# Designing a minibinder against a Nannocystis hemerythrin domain protein

The target is the hemerythrin HHE cation binding domain-containing protein from Nannocystis.

Target sequence: MSEPTIWDLLERDHEALGALLADIQAAPEAAARGLLPRFVCELTAHARAKGSVLYGHLLHDERARAQVVEGLEELERIRAAHADLELLPAGDEKWSVRLAALADAVRTHFRVEKTELLALARQALSEVQATELGARYLAERARIKGDLSCFADSR

Starting minibinder: MNLKELKEFRDELRKAYKDGDKDSFDEIYIALLTFFRFGGSFDDDYTKTVHSIIYKALNNGDFDENYKKLDDFLDKLIEELEKAEQ

The predicted pose of the binder on its target:
């Protein structure tokens, strides 16, 4: 059985995060607030592992550098949207608008990354390199989840 | 948590800088930026400061100056967190 590539792993994580995000958006505010910490924890582990392993690697490639910077800016928009949502007290009428802003930032980032940065990276990296980055991504994500004490507890 | 991971980042940056290992240094820069953005539990002011330092370094600013600013910033932050744990 061959080891998964980082492309396989990122796609899997984007699908899982997208599904959880859809559940949060469909839920009443109280239930959504209960799910949000899990989403943030999983997104955090994903974003940090992807940043250190993939973006850090691609930064050295002149062709990819601009797209790495764009990806980092997109991650900042997600962070800011989440921070804005976290400021709201329970029952605040702005909840739906700010949750939608967070969801839009996340989905836009996943779509742009797939069509721009990852398309370029797939052509620049061999299957062996992508598999090696995949192993590093899994290890780093697991380490980060352990440090965060996510619901998926990484003891 | 934050304190332990910050110390690890500082040590890794120092080693990469001392060794002249620019590739590792850049990777640690991105990891640190994402740490502050996601799961570091830092105030926006700290995140903005780290973002500014790292983005200047990524755009070929004065490498040694940017490293020193980051190292000084991390030292001060680690010191503050150590006091808060007292």
């Amino acid at each position: 059985m061959s080891e998964p590539t980082i492309w396989d792993l990122l796609e899997r994580d984007h699908e899982a995060l997208g599904a959880l995000l859809a559940d949060i958006q469909a839920a009443p505010e109280a239930a959504a607030r209960g799910l949000l910490p899990r989403f943030v924890c999983e997104l955090t582990a994903h974003a940090r592992a992807k940043g250190s392993v993939l973006y850090g690697h691609l930064l050295h490639d002149e062709r990819a550098r601009a797209q790495v910077v764009e990806g980092l800016e997109e991650l900042e928009r997600i962070r800011a949207a989440h921070a804005d949502l976290e400021l709201l007290p329970a029952g605040d009428e702005k909840w739906s608008v700010r949750l939608a802003a967070l969801a839009d930032a996340v989905r836009t980032h996943f779509r742009v990354e797939k069509t721009e940065l990852l398309a370029l990276a797939r052509q620049a990296l061999s299957e062996v390199q992508a598999t090696e980055l995949g192993a590093r991504y899994l290890a780093e994500r697991a380490r980060i989840k352990g440090d965060l004490s996510c619901f998926a507890d990484s003891r | 948590m934050n304190l332990k991971e910050l110390k690890e980042f500082r040590d890794e940056l120092r080693k990469a800088y001392k060794d002249g290992d620019k590739d590792s240094f850049d990777e640690i820069y991105i990891a640190l930026l994402t740490f502050f953005r996601f799961g570091g539990s830092f105030d926006d002011d700290y995140t903005k400061t780290v973002h500014s330092i790292i983005y200047k370094a990524l755009n070929n600013g004065d490498f040694d100056e940017n490293y020193k600013k980051l190292d000084d910033f991390l030292d001060k932050l680690i010191e503050e967190l150590e006091k808060a744990e007292q």

All structures and outcomes here come from a prediction model rather than from measurement, so real binding may differ.

1. What happens when D23H and F38N are made together in the binder's second helix? The predicted effect is negative, and the starting design remains the parent sequence. One swap removes a negative charge, and the other trades an aromatic ring for a small polar amide. Neither design can be placed reliably on the target, so there are no contacts to explain the drop.

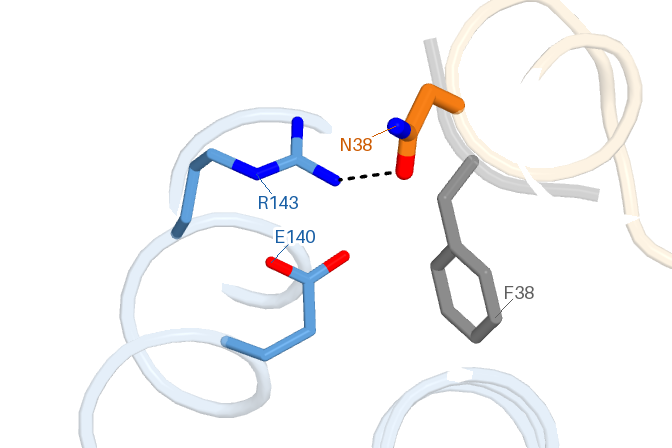
F38N near target E140 and R143, with the old binder laid onto the new pose, the old side chain in gray, the new one in orange and target residues in blue. These views use one predicted model apiece and draw its polar contacts as dashes; the text counts only contacts that most of the models share.

2. How does the pair F35E and G39Y fare in the same helix? It is disfavored by the calculation, and both swaps are dropped. A hydrophobic ring becomes an acid while a flexible glycine gains a bulky side chain, but the binder's position stays uncertain and the cause is unclear.

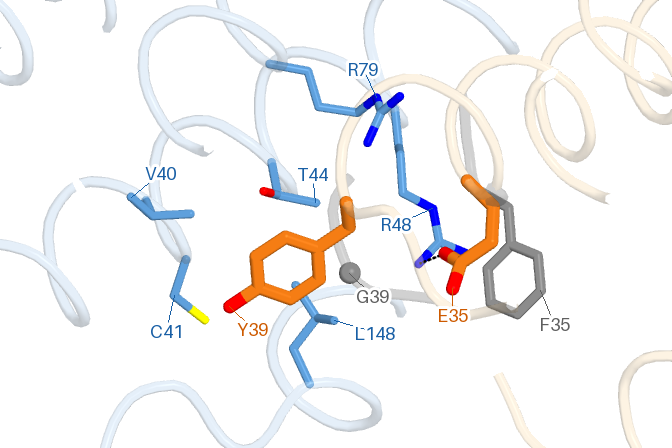
F35E and G39Y, with target V40, C41, T44, R48, R79 and L148.

3. Does I30M, in the middle of the second helix, make a difference? Predicted binding is about the same, so the parent sequence stays. Methionine is longer and more flexible than the branched isoleucine, yet neither hydrophobic residue gives the binder a well-defined place on the target.

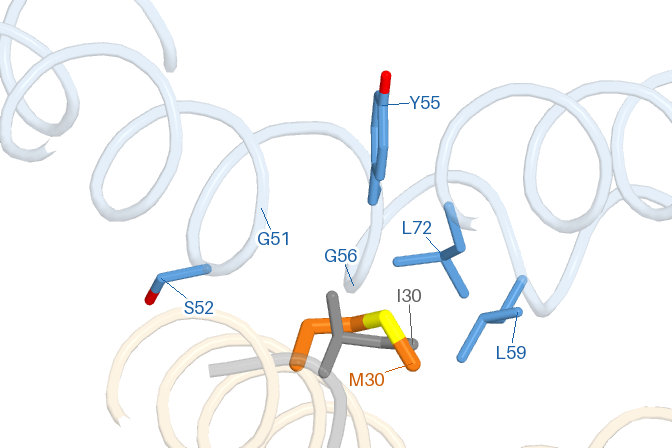
I30M, with target G51, S52, Y55, G56, L59 and L72.

4. What about D23S, earlier in that helix? The computed effect is neutral, and the swap is not kept. Exchanging the acid for a small hydroxyl leaves the binding arrangement unresolved.

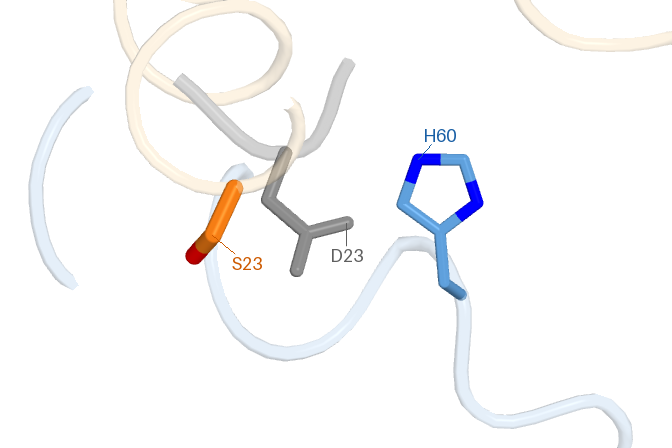
D23S beside target H60.

5. What does D44W do in the binder's third helix? This mutant is expected to be a weaker binder and is set aside. Tryptophan offers much more surface to bury than aspartate, but no dependable interface appears with either, so the loss goes unexplained.

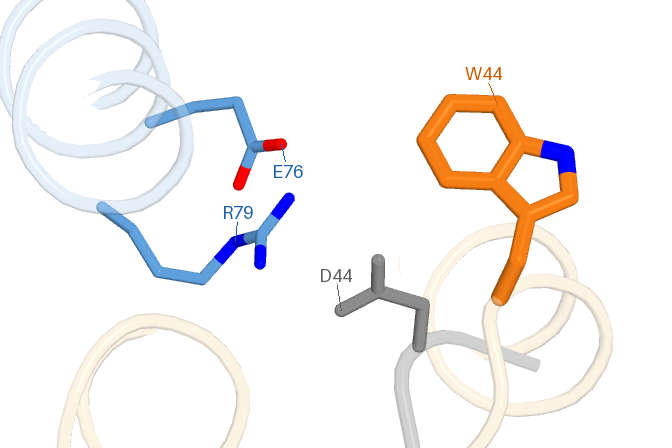
D44W, with target E76 and R79.

6. How does the second helix respond to F38A alone? The mutant is predicted to bind worse, so F38 stays. Again the placement is too uncertain to read contacts from. Both mutants lacking this ring have lost ground, which suggests that a large hydrophobic side chain is useful here.

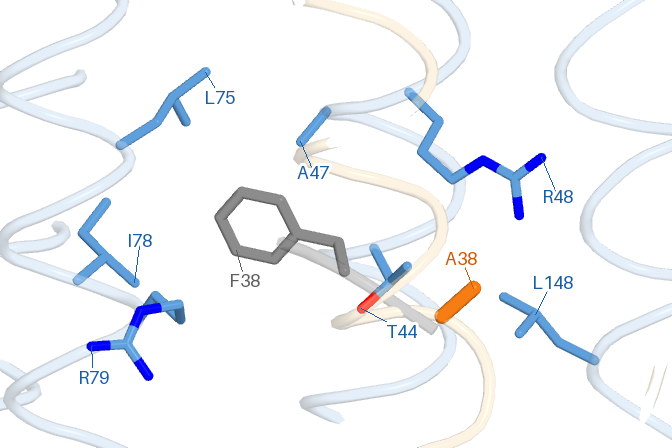
F38A, with target T44, A47, R48, L75, I78, R79 and L148.

7. What if I30P puts a proline in the second helix? The predicted effect is large and positive, and this mutant becomes the parent sequence. The isoleucine version had no reliable placement, whereas P30 now sits against target G51, Y55 and L59. Proline usually disturbs a helix because it lacks a backbone hydrogen-bond donor. Here, its compact ring may fit the shallow surface at the target's glycine better than isoleucine or methionine can, or it may bend the helix in a useful way.

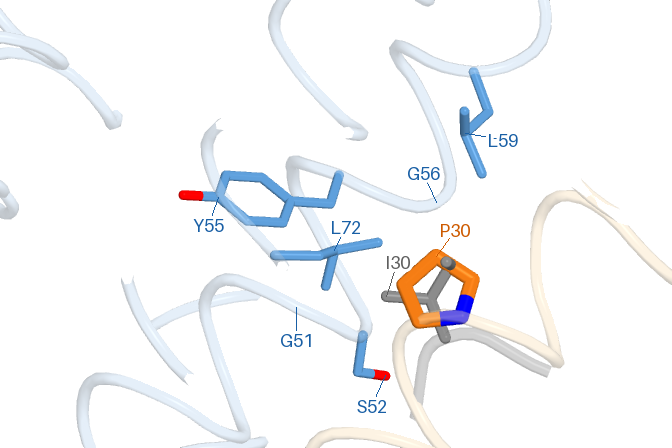
I30P, with target G51, S52, Y55, G56, L59 and L72.

8. What comes of T47Y in the third helix? The calculation disfavors it, and T47 is retained. Threonine only grazes target R79, while tyrosine rests against target L72. Elsewhere, binder E27 gains a salt bridge to target R136, and binder R37 and F38 gain packing against target L72 and I78, respectively. However, binder D23 leaves target H60, and binder D26 loses both its contact with target L59 and its salt bridge to target R65. The interface seems to shift, giving up more than it gains.

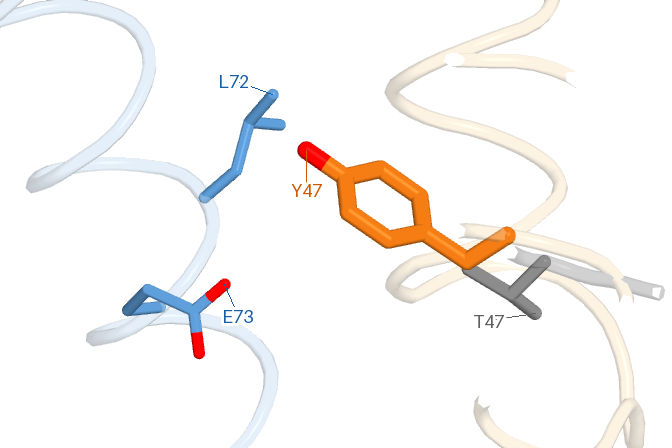
T47Y near target L72 and E73, with the old binder laid onto the new pose.

9. How do L33P in the second helix and Y55P in the third work together? The mutant is predicted to bind far worse and is discarded. In the parent sequence, binder L33 meets target L72, and binder Y55 lies against target V69 and E73. With the prolines, the binder no longer has a reliable placement. Lost packing and disrupted helices are both plausible causes, and the two swaps cannot be judged separately.

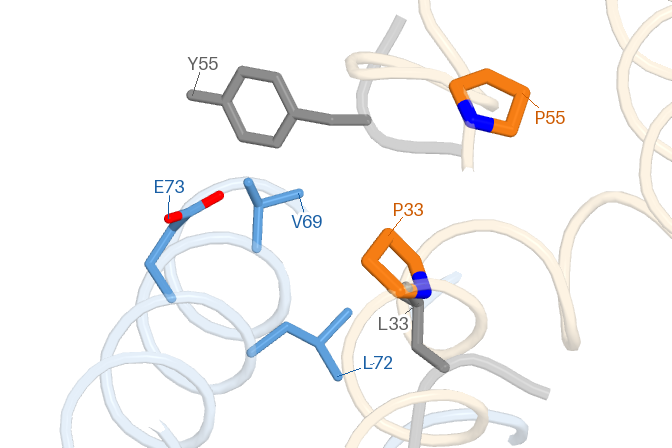
L33P and Y55P near target V69, L72 and E73, with the mutant laid onto the earlier design's pose.

10. What is the effect of D26S in the second helix? A much weaker binder is expected, so D26 stays. The aspartate touches target L59 and forms a salt bridge with target R65. Serine does neither, contacting target H60 instead, and binder L58 also loses touch with target V69. The missing charge pair is the likeliest cause, since a short neutral hydroxyl cannot balance arginine's positive charge.

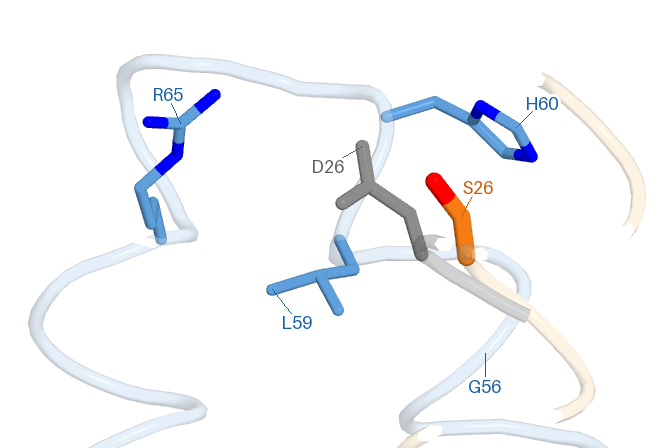
D26S, with target G56, L59, H60 and R65.

11. What follows from reversing the neighboring charge with E27R? The predicted effect is negative, and the parent sequence is unchanged. Glutamate lies against target G56 and H60 and hydrogen-bonds to the histidine. Arginine only brushes target S52, G56 and R136, although binder D26 picks up a contact with target H60. Losing the hydrogen bond and bringing a positive charge near target R136 may both contribute.

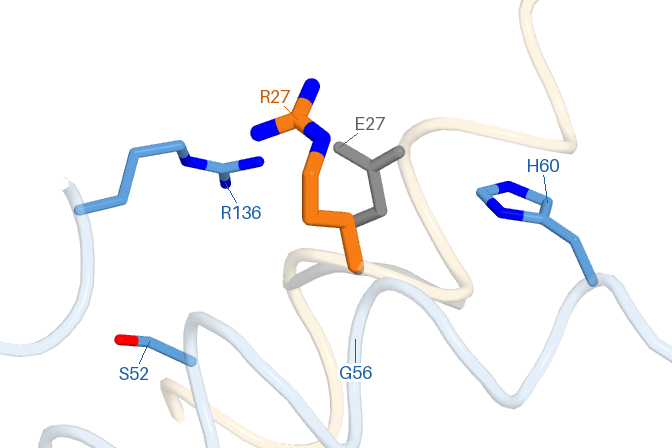
E27R, with target S52, G56, H60 and R136.

12. How does R37I fare, farther along the second helix? It is favored by the calculation and joins the parent sequence. Arginine contacts target E76 and R79, forming a salt bridge with the former, and hydrogen-bonds to the backbone of target L72. Isoleucine gives up those polar links but still meets target E76 and R79, and its backbone now hydrogen-bonds to R79. A neutral side chain may suit this spot because it can lean on the carbon stems of both charged residues without repelling the target's arginine.

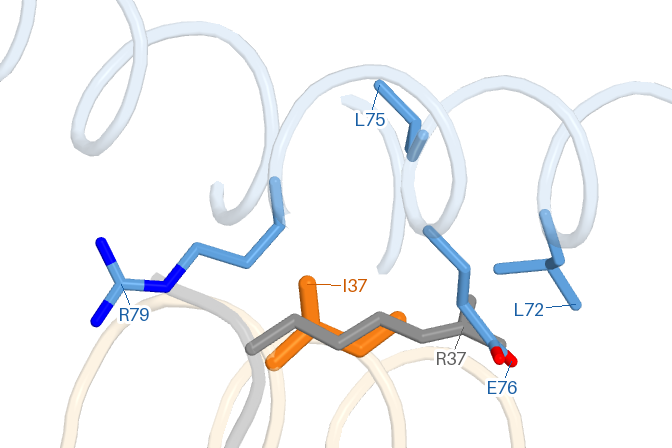
R37I, with target L72, L75, E76 and R79.

13. What does T34Q do, one helical turn back? The predicted effect is strongly negative, so T34 remains. Threonine rests on target R48. Glutamine keeps that contact and also reaches target L72, while binder F38 gains a contact with target R79. These additions do not explain the drop, though a longer polar side chain could be costly to fit beside a leucine.

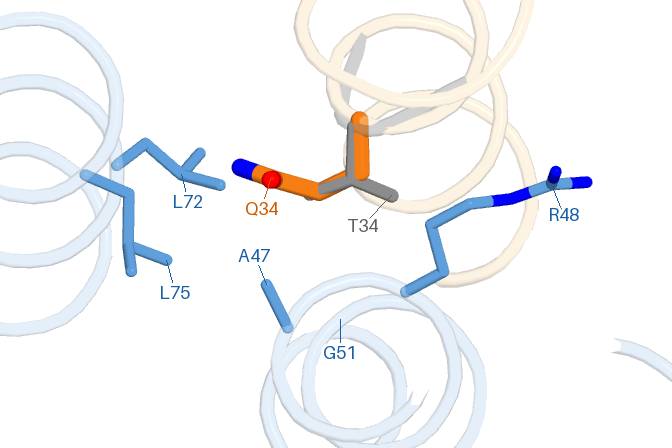
T34Q, with target A47, R48, G51, L72 and L75.

14. What happens when P30E is combined with L58I in the third helix? This mutant is expected to be a far weaker binder, and neither swap is kept. Before the change, binder P30 meets target G51, Y55 and L59, and binder L58 meets target L59 and V69. Afterward the complex cannot be modelled with confidence. A charge facing that largely nonpolar patch is a reasonable suspect, but L58I may share the blame.

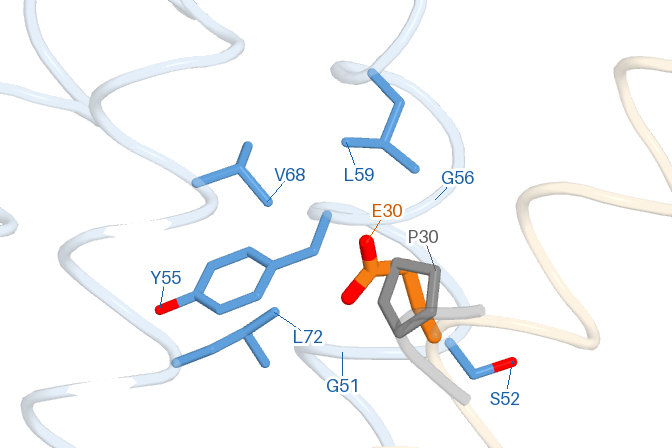
P30E, with target G51, S52, Y55, G56, L59, V68 and L72.

15. How do D26E in the second helix and H51K in the third perform together? The mutant is predicted to bind better, and both swaps enter the parent sequence. E26 keeps the salt bridge to target R65 but lets go of target L59. K51 touches target E76, as histidine did, and adds a salt bridge to it. Binder D23 also gains a backbone hydrogen bond to target H60, binder Y29 meets target L59 and binder P30 meets target G56, while binder L58 loses target V69. The new charge pair and a closer fit of the second helix may both help, but neither swap is tested alone.

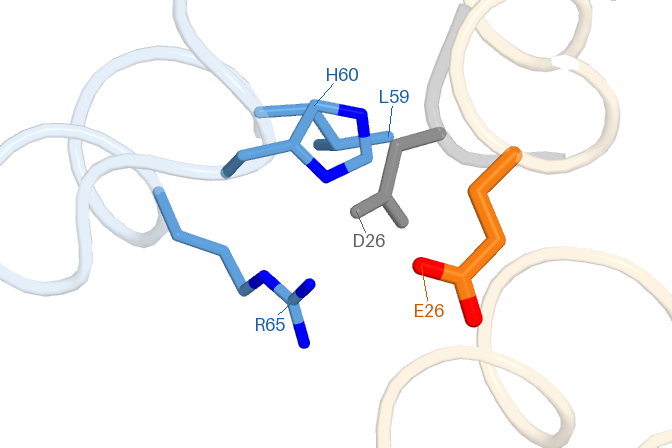
D26E, with target L59, H60 and R65.

16. What about two valines in the second helix, P30V and T34V? The calculation strongly disfavors the pair, and both are dropped. P30 now touches target G51, Y55, G56, L59 and L72, of which V30 keeps only Y55 and L59. V34 holds threonine's contact with target R48 and adds target A47 and L75. Meanwhile, binder Y29, L33 and F38 lose their respective contacts with target L59, R48 and L72. The helix appears less well seated, though either swap could be responsible.

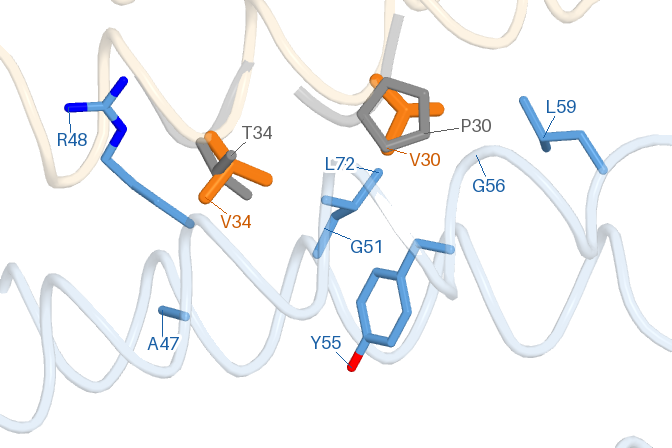
P30V and T34V, with target A47, R48, G51, Y55, G56, L59 and L72.

17. Does removing a hydroxyl from the second helix with Y29F matter? Predicted binding is essentially unchanged, and Y29 stays. Tyrosine leans on target L59, whereas phenylalanine makes no consistent contact with the target, which suggests that this interaction contributes little.

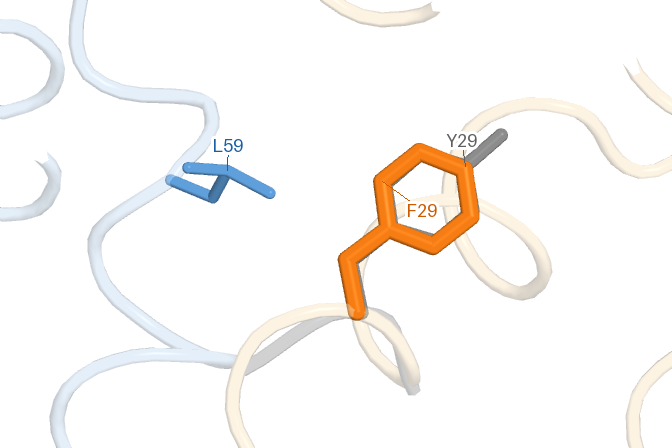
Y29F beside target L59.

18. What does M1L do in the loop at the binder's N-terminus? The computed effect is neutral, so the parent sequence stands. Neither side chain stays in contact with the target. Binder F38 loses its contact with target R79, at no apparent cost.

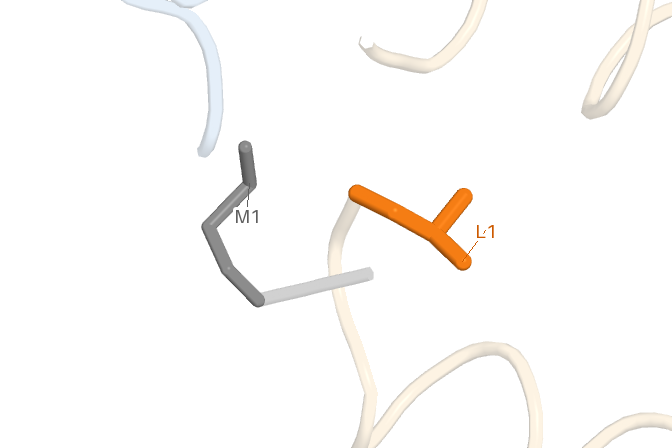
M1L, with the old binder laid onto the new pose and no target residue close enough to draw.

The best design overall is mutant 15, which carries D26E, I30P, R37I and H51K. It is predicted to bind far better than the starting design, with a confidently modelled interface.

Final sequence: MNLKELKEFRDELRKAYKDGDKDSFEEIYPALLTFFIFGGSFDDDYTKTVKSIIYKALNNGDFDENYKKLDDFLDKLIEELEKAEQ

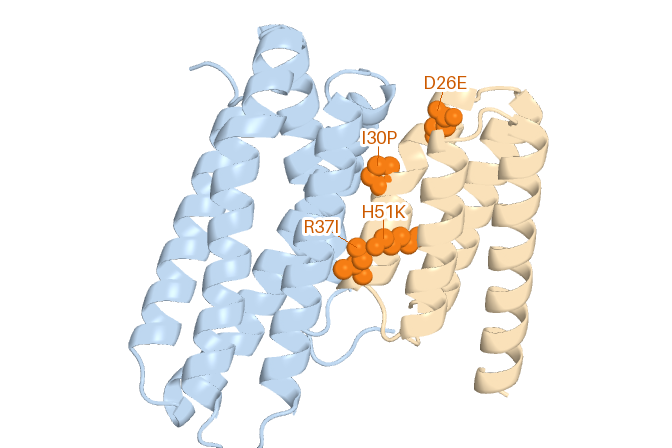
The whole final complex, with the target in pale blue, the binder in pale orange and the side chains that differ from the start as orange spheres.

The predictions favor a binder that lays its second helix against the target's helices, with support from its third. The clearest preference is for proline at binder position 30, nestled against target G51, Y55, G56, L59 and L72. Along the same helix, they favor keeping the small T34 against target R48, placing isoleucine rather than arginine at 37 beside target E76 and R79, and keeping the aromatic F38 against target T44, A47, R48, L75 and R79. Binder L33, Y55 and L58 add hydrophobic contacts with target L72, V69 and L59, respectively, though none is tested alone.

Around this core, the calculation favors matched polar partners: an acid at binder position 26 for target R65, and glutamate at 27 to hydrogen-bond with target H60. Lysine at 51, paired with target E76, is favored in combination with D26E. Binder E5 also forms salt bridges with target R48 and R143 while sitting near the like charge of target D147, but its value is untested.

The predictions argue against removing the binder's charge at 26, reversing it at 27, shrinking F38, or enlarging T34 to glutamine or T47 to tyrosine. They also disfavor the double swaps that replace P30 or put prolines at 33 and 55. Several disfavored mutants gain new contacts, so preserving the fit around binder P30 and the salt bridge to target R65 looks like a better guide than simply touching more of the target.